Target, a short-chain dehydrogenase/reductase (SDR) from Pseudomonadota: MIFENLNLTGKVALVTGAASGLGRATALKLSAEGAKLWLVDVDAVGLAETAALCGAEARSEVADLSDPAACHAAVANAVAAFGRLDALCNVAGLIYLANTPEMPRERYERTIDVNLNAPFFLSQAAIPHLLETKGAIVNVASCASYIGEAYAAAYCASKWGLVGMTKALAMEFQKQPIRINAVAPGGMMTGIAANYVPPEGCDFELLKRFSGMRGLVEVEDVADMIVLLASDAGRGFHGACLSIDAGITAG

Starting binder, a nanobody: DVQLVESGGGLVQAGGSLRLSCAASGFTISNSDMVWGRQAPGKGREWVSDIIGGSGKTVYASSVKGRFTISRDNAKNTLYLQMNNLKPEDTALYYCVKMTEGGDFPMGNVWGQGTQVTVSS

Predicted structure:
């Protein structure tokens, strides 16, 4: 029973951020469960690599999801290609660190556009189709949705907002056949310092507060939870935000 | 394979200019956010400038705004940093970074090995 509920044969999933990282891992695991995929990213080469790894039932679209029209088009294109939509996986995300008084407007706006606005506009377009299929939305939030991180005010705002949007949509659709949930990963890399460009003069001790004590969370383990929430195995979750951060936010 | 190779560093007198290049292979540079960062001797890495994928909008750290210009040549798949009115505090290893939409979970970001810029007083 539980193993049958992970099966996505005949189902269609749209995955953002699919050219690499968690989006690629999610796409591969959805494909392994039999899903047809619409893969979206700005990186055409990485998308082609992911699509090739998934096989003939994966198609891709190069799009900049900071544009609301591109978000609506991505959903429309997925439905045009496959005739249905069963899951929306909002995996794409950006982080820029800055001293807040010197945070450039365009970098702030891009963070909000990709991490928060794109999930909203994709969901807006996807919900009518997901209601028809009794489908699901899975939003990738962050451990930074629950605790603040120095130099990451725009990122935290976007990820806290994404959790709020997840819960608001879950309440709006409480009586309708759609599930809307989030995951909140953290600790998938050796500290944020290894994967970003910190601002001039930053206090690295403040950045180290998000270093986990249990080591890194594997991308594949986060992707497994996204697949669970996207499938019938996740049918008991609605409005949930599941922490997968090796205990970073437990205290 | 995604690769980033920086060049154009060297020794320059204060007030001088340099143009750094970052040759990209394995991806289309105009489809990604691209970043110039630097690391001064004995200091951590810091952000210098970026150019937004697609739109081409540019963003600068306050310490370099008005002196540095980021640009790209899509036909050559190359990122540039024009550095004018150089100061001794601009002395650093300069590197380019390919950002990804999965860059917060984990590792799409690709780093070049860097090119040294030394500004003598």
């Amino acid at each position: 029973m539980i193993f049958e509920n992970l099966n996505l044969t005949g189902k269609v999933a749209l995955v953002t951020g699919a050219a690499s990282g968690l989006g690629r891992a999610t796409a591969l695991k959805l494909s392994a469960e039999g899903a047809k995929l619409w893969l979206v990213d700005v990186d055409a080469v990485g998308l082609a690599e992911t699509a090739a790894l998934c096989g003939a039932e994966a198609r891709s679209e190069v799009a900049d999801l900071s544009d609301p029209a591109a978000c609506h088009a991505a959903v429309a294109n997925a439905v045009a290609a496959f005739g249905r939509l069963d899951a929306l996986c909002n995996v794409a995300g950006l982080i820029y660190l800055a001293n807040t008084p010197e945070m450039p407007r365009e970098r702030y706006e891009r963070t909000i556009d990709v991490n928060l606005n794109a999930p909203f506009f994709l969901s807006q377009a996807a919900i009518p189709h997901l209601l028809e299929t009794k489908g699901a939305i899975v939003n990738v939030a962050s451990c930074a949705s629950y605790i603040g991180e120095a130099y990451a005010a725009a990122y935290c705002a976007s990820k806290w907002g994404l959790v709020g949007m997840t819960k608001a949509l879950a309440m709006e659709f409480q009586k309708q056949p759609i599930r809307i949930n989030a995951v909140a990963p953290g600790g998938m890399m050796t500290g944020i310092a290894a994967n970003y460009v910190p601002p001039e003069g930053c206090d690295f001790e403040l950045l180290k507060r998000f270093s986990g004590m249990r080591g890194l969370v594997e991308v594949e383990d986060v992707a497994d939870m996204i697949v669970l929430l996207a499938s019938d195995a996740g049918r008991g979750f609605h409005g949930a935000c599941l922490s997968i951060d090796a205990g970073i936010t437990a205290g | 394979d995604v690769q980033l190779v920086e060049s154009g560093g060297g020794l320059v007198q204060a007030g001088g200019s340099l143009r750094l290049s970052c040759a990209a292979s394995g991806f289309t540079i105009s489809n990604s956010d691209m970043v110039w960062g630097r690391q001064a001797p004995g200091k951590g890495r810091e952000w210098v400038s970026d150019i937004i994928g697609g739109s081409g909008k540019t963003v600068y750290a306050s310490s370099v705004k008005g002196r540095f210009t980021i640009s790209r040549d899509n036909a050559k798949n190359t990122l540039y940093l024009q550095m004018n009115n150089l100061k001794p505090e601009d002395t650093a290893l300069y590197y380019c970074v390919k950002m990804t939409e999965g860059g917060d979970f984990p590792m799409g970001n690709v780093w070049g090995q860097g090119t040294q810029v030394t500004v003598s007083s």

The site is made mostly of target loops and helices. The binder's CDR3 reaches target L22, G93, Y155 and K159, while CDR1 and CDR2 meet target V42, Y96, R107 and R110. Framework residues lie along target N195 to E200. Numbering is sequential along each chain and follows no antibody scheme. All structures and outcomes here are model predictions, and none comes from an experiment.

Per the model, F27Y/D33E/G53Q probably lowers affinity relative to the starting design, our first incumbent. In CDR1, binder F27 only grazes target D43 and V45, whereas D33 hydrogen-bonds to target Y96 and forms a salt bridge with target R110. G53, in CDR2, has no steady contact. Lengthening the acid may upset its pairing, but the variant cannot be placed reliably and no single replacement can be blamed.

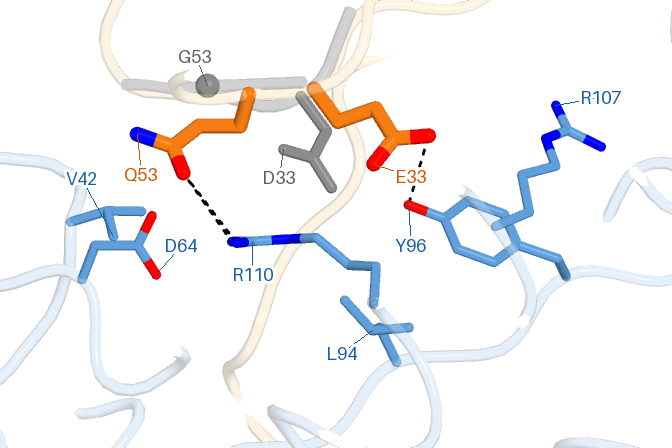
D33E and G53Q near target Y96, R107 and R110, with old side chains gray, new ones orange and target residues blue. Throughout, dashed lines are the polar contacts of just the one model drawn; the text goes by what most predictions agree on, which may be fewer bonds.

With D104N, the predicted hold on the target is looser. Binder D104, in CDR3, hydrogen-bonds to target Y155 and forms a salt bridge with target K159. Asparagine has nearly the same shape but no charge, so losing the ion pair is the likely cost, though the new geometry is uncertain.

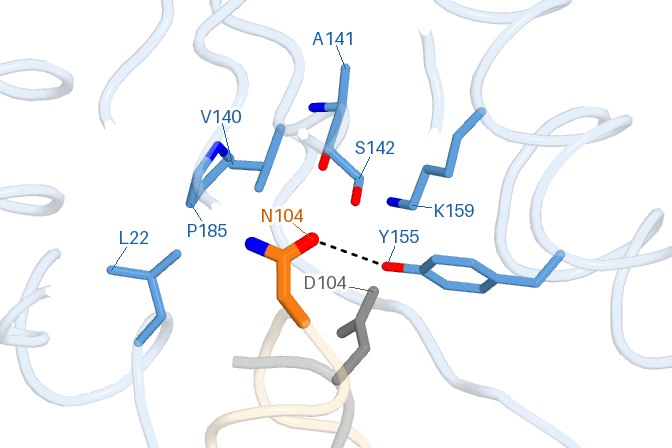
D104N beside target S142, Y155 and K159.

By the model's reckoning, N31S makes a weaker binder than the incumbent. Binder N31, in CDR1, rests against target V42 and hydrogen-bonds to its backbone. Serine is shorter, but without a dependable structure for the variant, the cause of the loss remains open. The starting design stays.

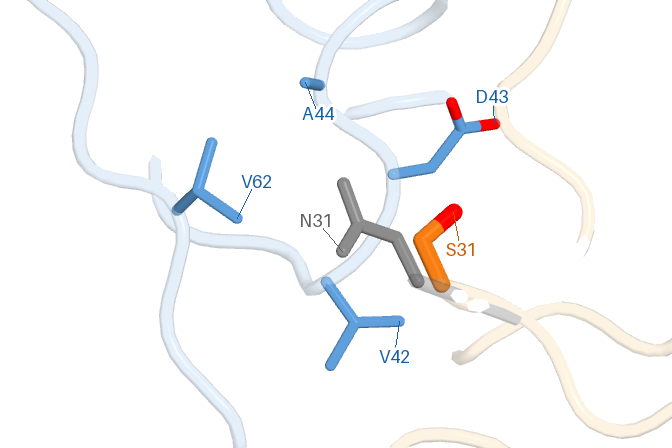
N31S beside target V42, D43 and A44.

Introduced into the incumbent, E101M produces a predicted gain in binding and is carried forward. In CDR3, binder E101 touches target V42 and A92 but puts its negative charge near target D41 and D64. Methionine keeps the backbone hydrogen bond to target G93 and settles against target L94 and V114. Relief of repulsion and hydrophobic packing probably both help. Elsewhere, binder R45, M99 and G102 gain contacts, while D104 loses some, including its hydrogen bond to target Y155.

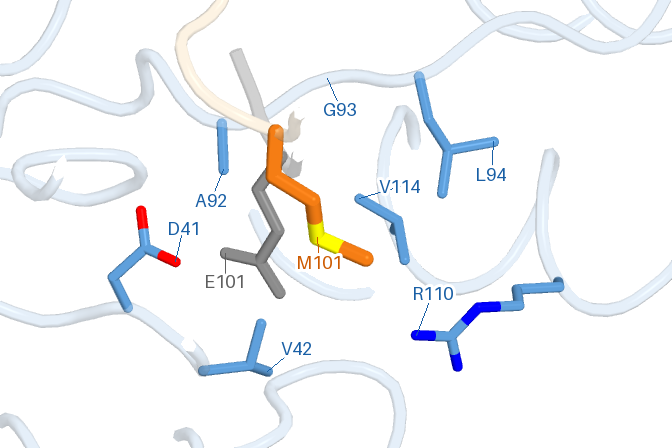
E101M among target D41, G93, L94 and V114.

Benchmarked against this new incumbent, M101D ranks far lower for predicted binding. The model finds no settled arrangement, but the chemistry suggests a reason: aspartate would return a negative charge to the neighborhood of target D41, and it is too short and polar to replace methionine against target L94 and V114.

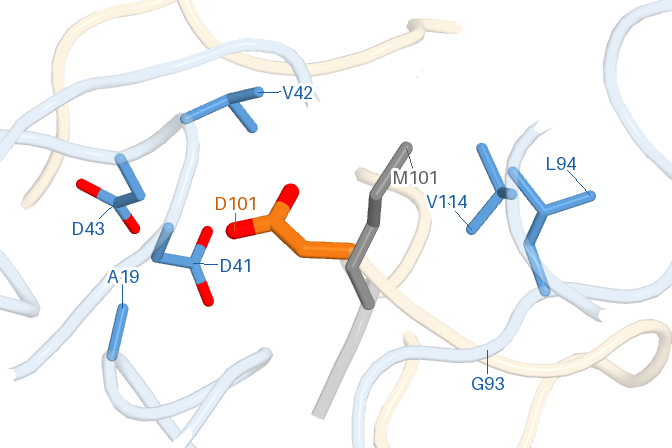
M101D laid onto the earlier design's pose, near target D41, D43, L94 and V114.

Per the model, D33G/M101Y/G102N probably lowers affinity sharply. It removes the binder side chain that pairs with target Y96 and R110, puts a rigid ring in place of methionine, and enlarges a CDR3 glycine whose backbone bonds to target L22 and G23. Any of these could hurt, and there is no trustworthy pose to separate them.

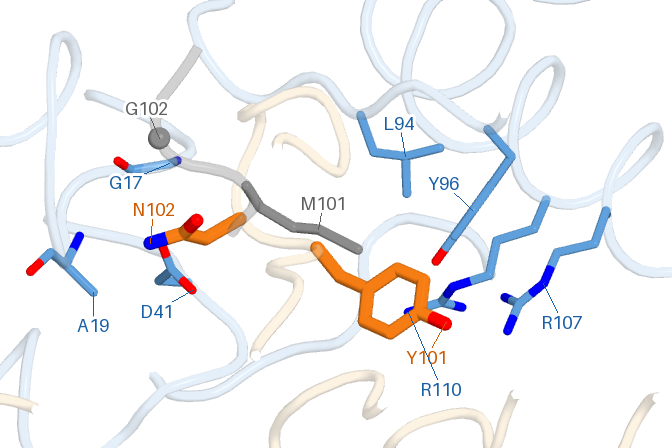
M101Y and G102N laid onto the earlier design's pose, near target G17, D41 and L94.

With N31A, the modelled hold is neither appreciably tighter nor looser, and the incumbent keeps its asparagine. Alanine still touches target V42 but gives up the hydrogen bond, which therefore seems dispensable in this background. That argues against blaming the earlier serine result simply on a shorter side chain.

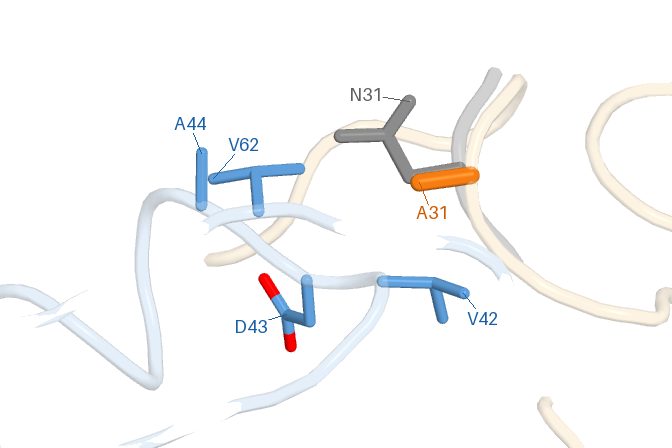
N31A beside target V42, D43 and A44.

By the model's reckoning, the I29L variant is a stronger binder, and it becomes the incumbent. Neither isomer makes steady contact with the target from this CDR1 position. Binder K57 newly meets target E106, perhaps through a small shift in the loops, but the contacts offer no direct explanation.

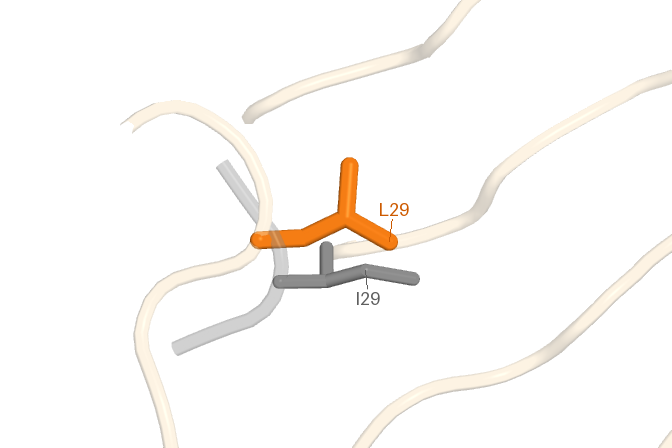
I29L, with no target residue close enough to be drawn.

Introduced into the incumbent, V97M/M101N/P106K produces a large predicted loss in binding. All three CDR3 residues supply nonpolar packing: V97 against target V197, M101 against target L94 and V114, and P106 against target M188, N195 and Y196. Added length, polarity or charge could each spoil that fit, but the variant's placement is unresolved and their shares are unknown.

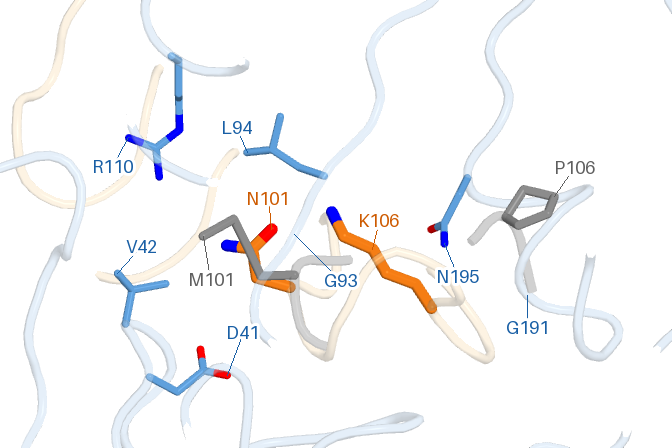
M101N and P106K near target D41, L94 and N195.

Benchmarked against the incumbent, V59Y ranks far lower for computed binding. Binder V59, in CDR2, nestles against target P104 and E106. The much larger tyrosine probably does not fit there, although the model cannot position the variant well enough to show a clash.

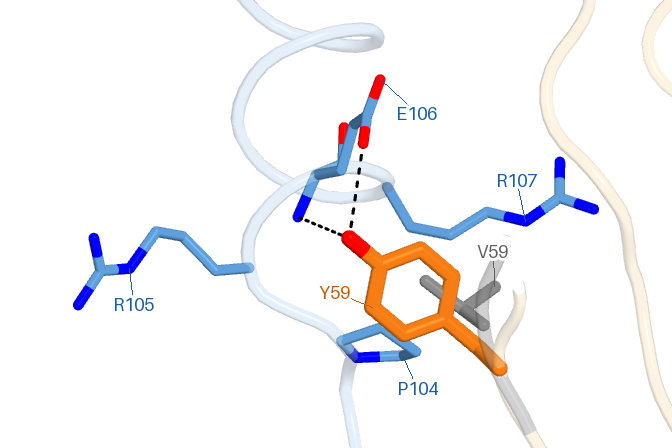
V59Y beside target P104, E106 and R107.

Per the model, K57N probably leaves affinity about the same, and it is not kept. The CDR2 lysine lies against target E106, which asparagine only brushes, while binder M107 picks up a contact with target M189. Either the lysine contributes little or the two changes offset each other.

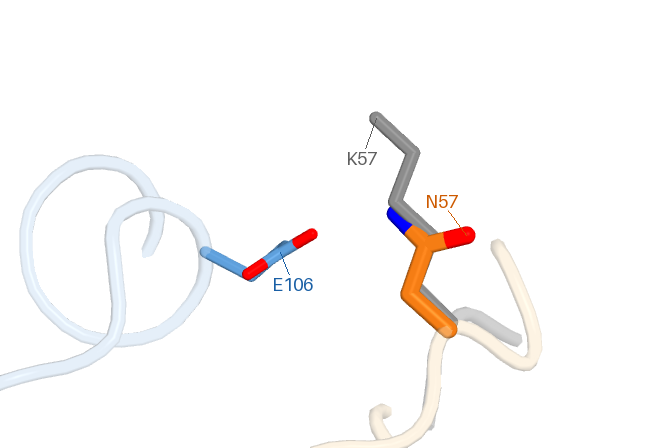
K57N beside target E106.

With M101W, the expected hold is much looser, and no reliable pose emerges. Tryptophan is hydrophobic, so that property alone is evidently insufficient. A slender, flexible methionine can probably adapt to the space by target L94 and V114, whereas a broad indole may displace the binder backbone from target G93.

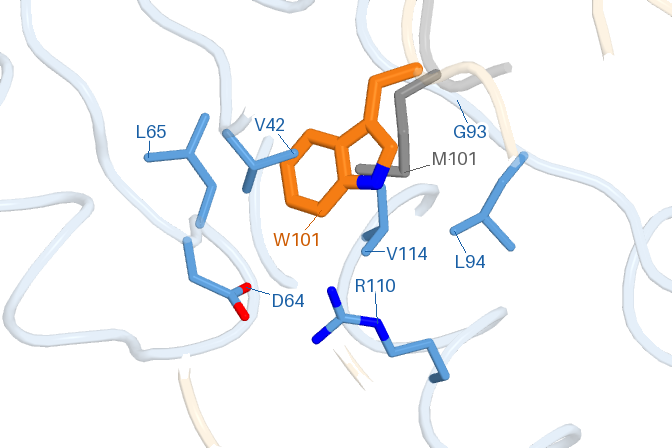
M101W among target V42, G93, L94 and V114.

By the model's reckoning, P106L makes a far weaker binder than the incumbent. Binder P106 sits against target M188, N195 and Y196, and its ring restricts the backbone. Leucine is also nonpolar, but bulkier and without that restraint. Its contacts are uncertain, so a distorted CDR3 or a poor fit is only an inference.

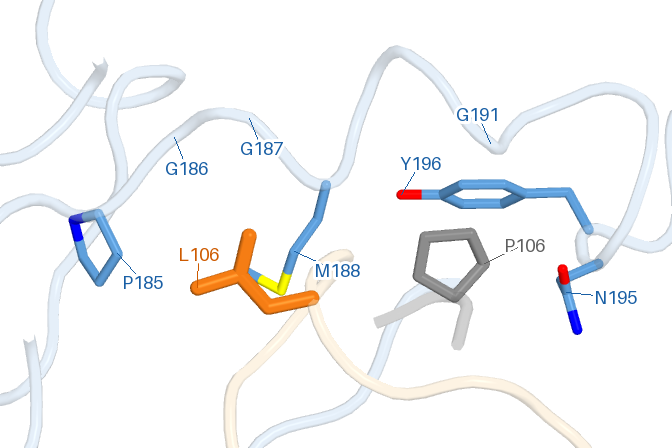
P106L laid onto the earlier design's pose, near target M188, N195 and Y196.

Introduced into the incumbent, N31S/I52F/M107D produces a large predicted gain in binding, and all three replacements are kept. In CDR2, I52 touches target E106 and R110, while F52 lies against target Y96, E106 and R107, where tyrosine and arginine are natural partners for an aromatic ring. In CDR3, a glancing contact between M107 and target N195 becomes a hydrogen bond from the backbone of D107. Binder S31 lacks asparagine's hydrogen bond and only skims target V42 and D43.

Other contacts shift too. Binder R45 and G103 gain hydrogen bonds to the target backbone, M101 trades target L94 for D41, and binder D33 and V97 lose some packing. No one replacement can take the credit. N31S was unfavorable alone in the starting design, so here it may be outweighed or may behave differently.

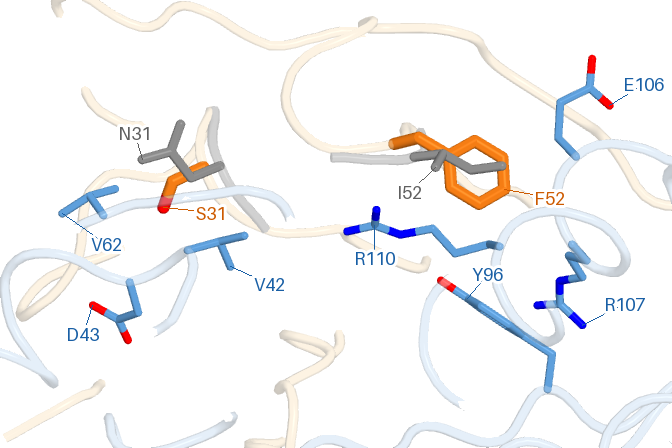
I52F and N31S near target V42, D43, Y96, E106 and R107.

Benchmarked against that incumbent, D33E/D104A/N109S ranks far lower for predicted binding and yields no dependable structure. In the incumbent, D104 engages both target Y155 and K159 through a carboxylate that alanine lacks. D33E lengthens the partner of target R110, and N109S alters a CDR3 residue that scarcely reaches target N195. The D104N result makes D104A a plausible culprit, though this variant does not isolate it.

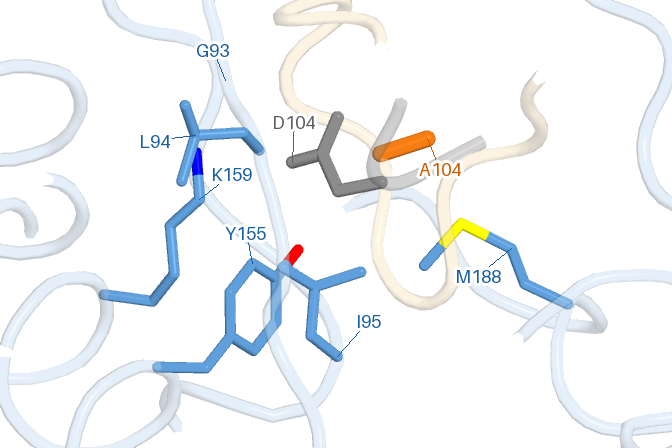
D104A laid onto the earlier design's pose, near target I95, Y155 and K159.

The best design overall carries I29L/N31S/I52F/E101M/M107D and is predicted to bind far better than the start, with a confidently modelled interface.

Final sequence: DVQLVESGGGLVQAGGSLRLSCAASGFTLSSSDMVWGRQAPGKGREWVSDIFGGSGKTVYASSVKGRFTISRDNAKNTLYLQMNNLKPEDTALYYCVKMTMGGDFPDGNVWGQGTQVTVSS

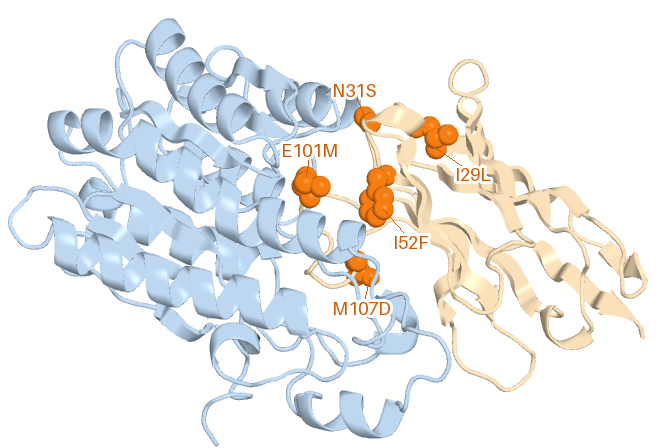
The whole final complex, with the target pale blue, the binder pale orange and side chains that differ from the start as orange spheres.

The predictions favor a binder whose CDR3 matches the target in both charge and shape. That means aspartate at 104 for target Y155 and K159, proline at 106 by target M188, and a flexible, uncharged methionine at 101, where target D41 and V114 are both close. In CDR2 they favor a compact valine at 59. Leucine is preferred at 29 for unclear reasons, and binder F52 and D107 are supported only as a set with S31.

The modelled interface also rests on salt bridges from binder D33, D50 and K98 to target R110, R107 and D43, respectively, and on aromatic packing by binder W47, F105 and W111, although none of these is varied alone. The predictions weigh against an acid or a bulky ring at binder position 101, a neutral residue at 104, the loss of proline at 106 and a large aromatic at 59.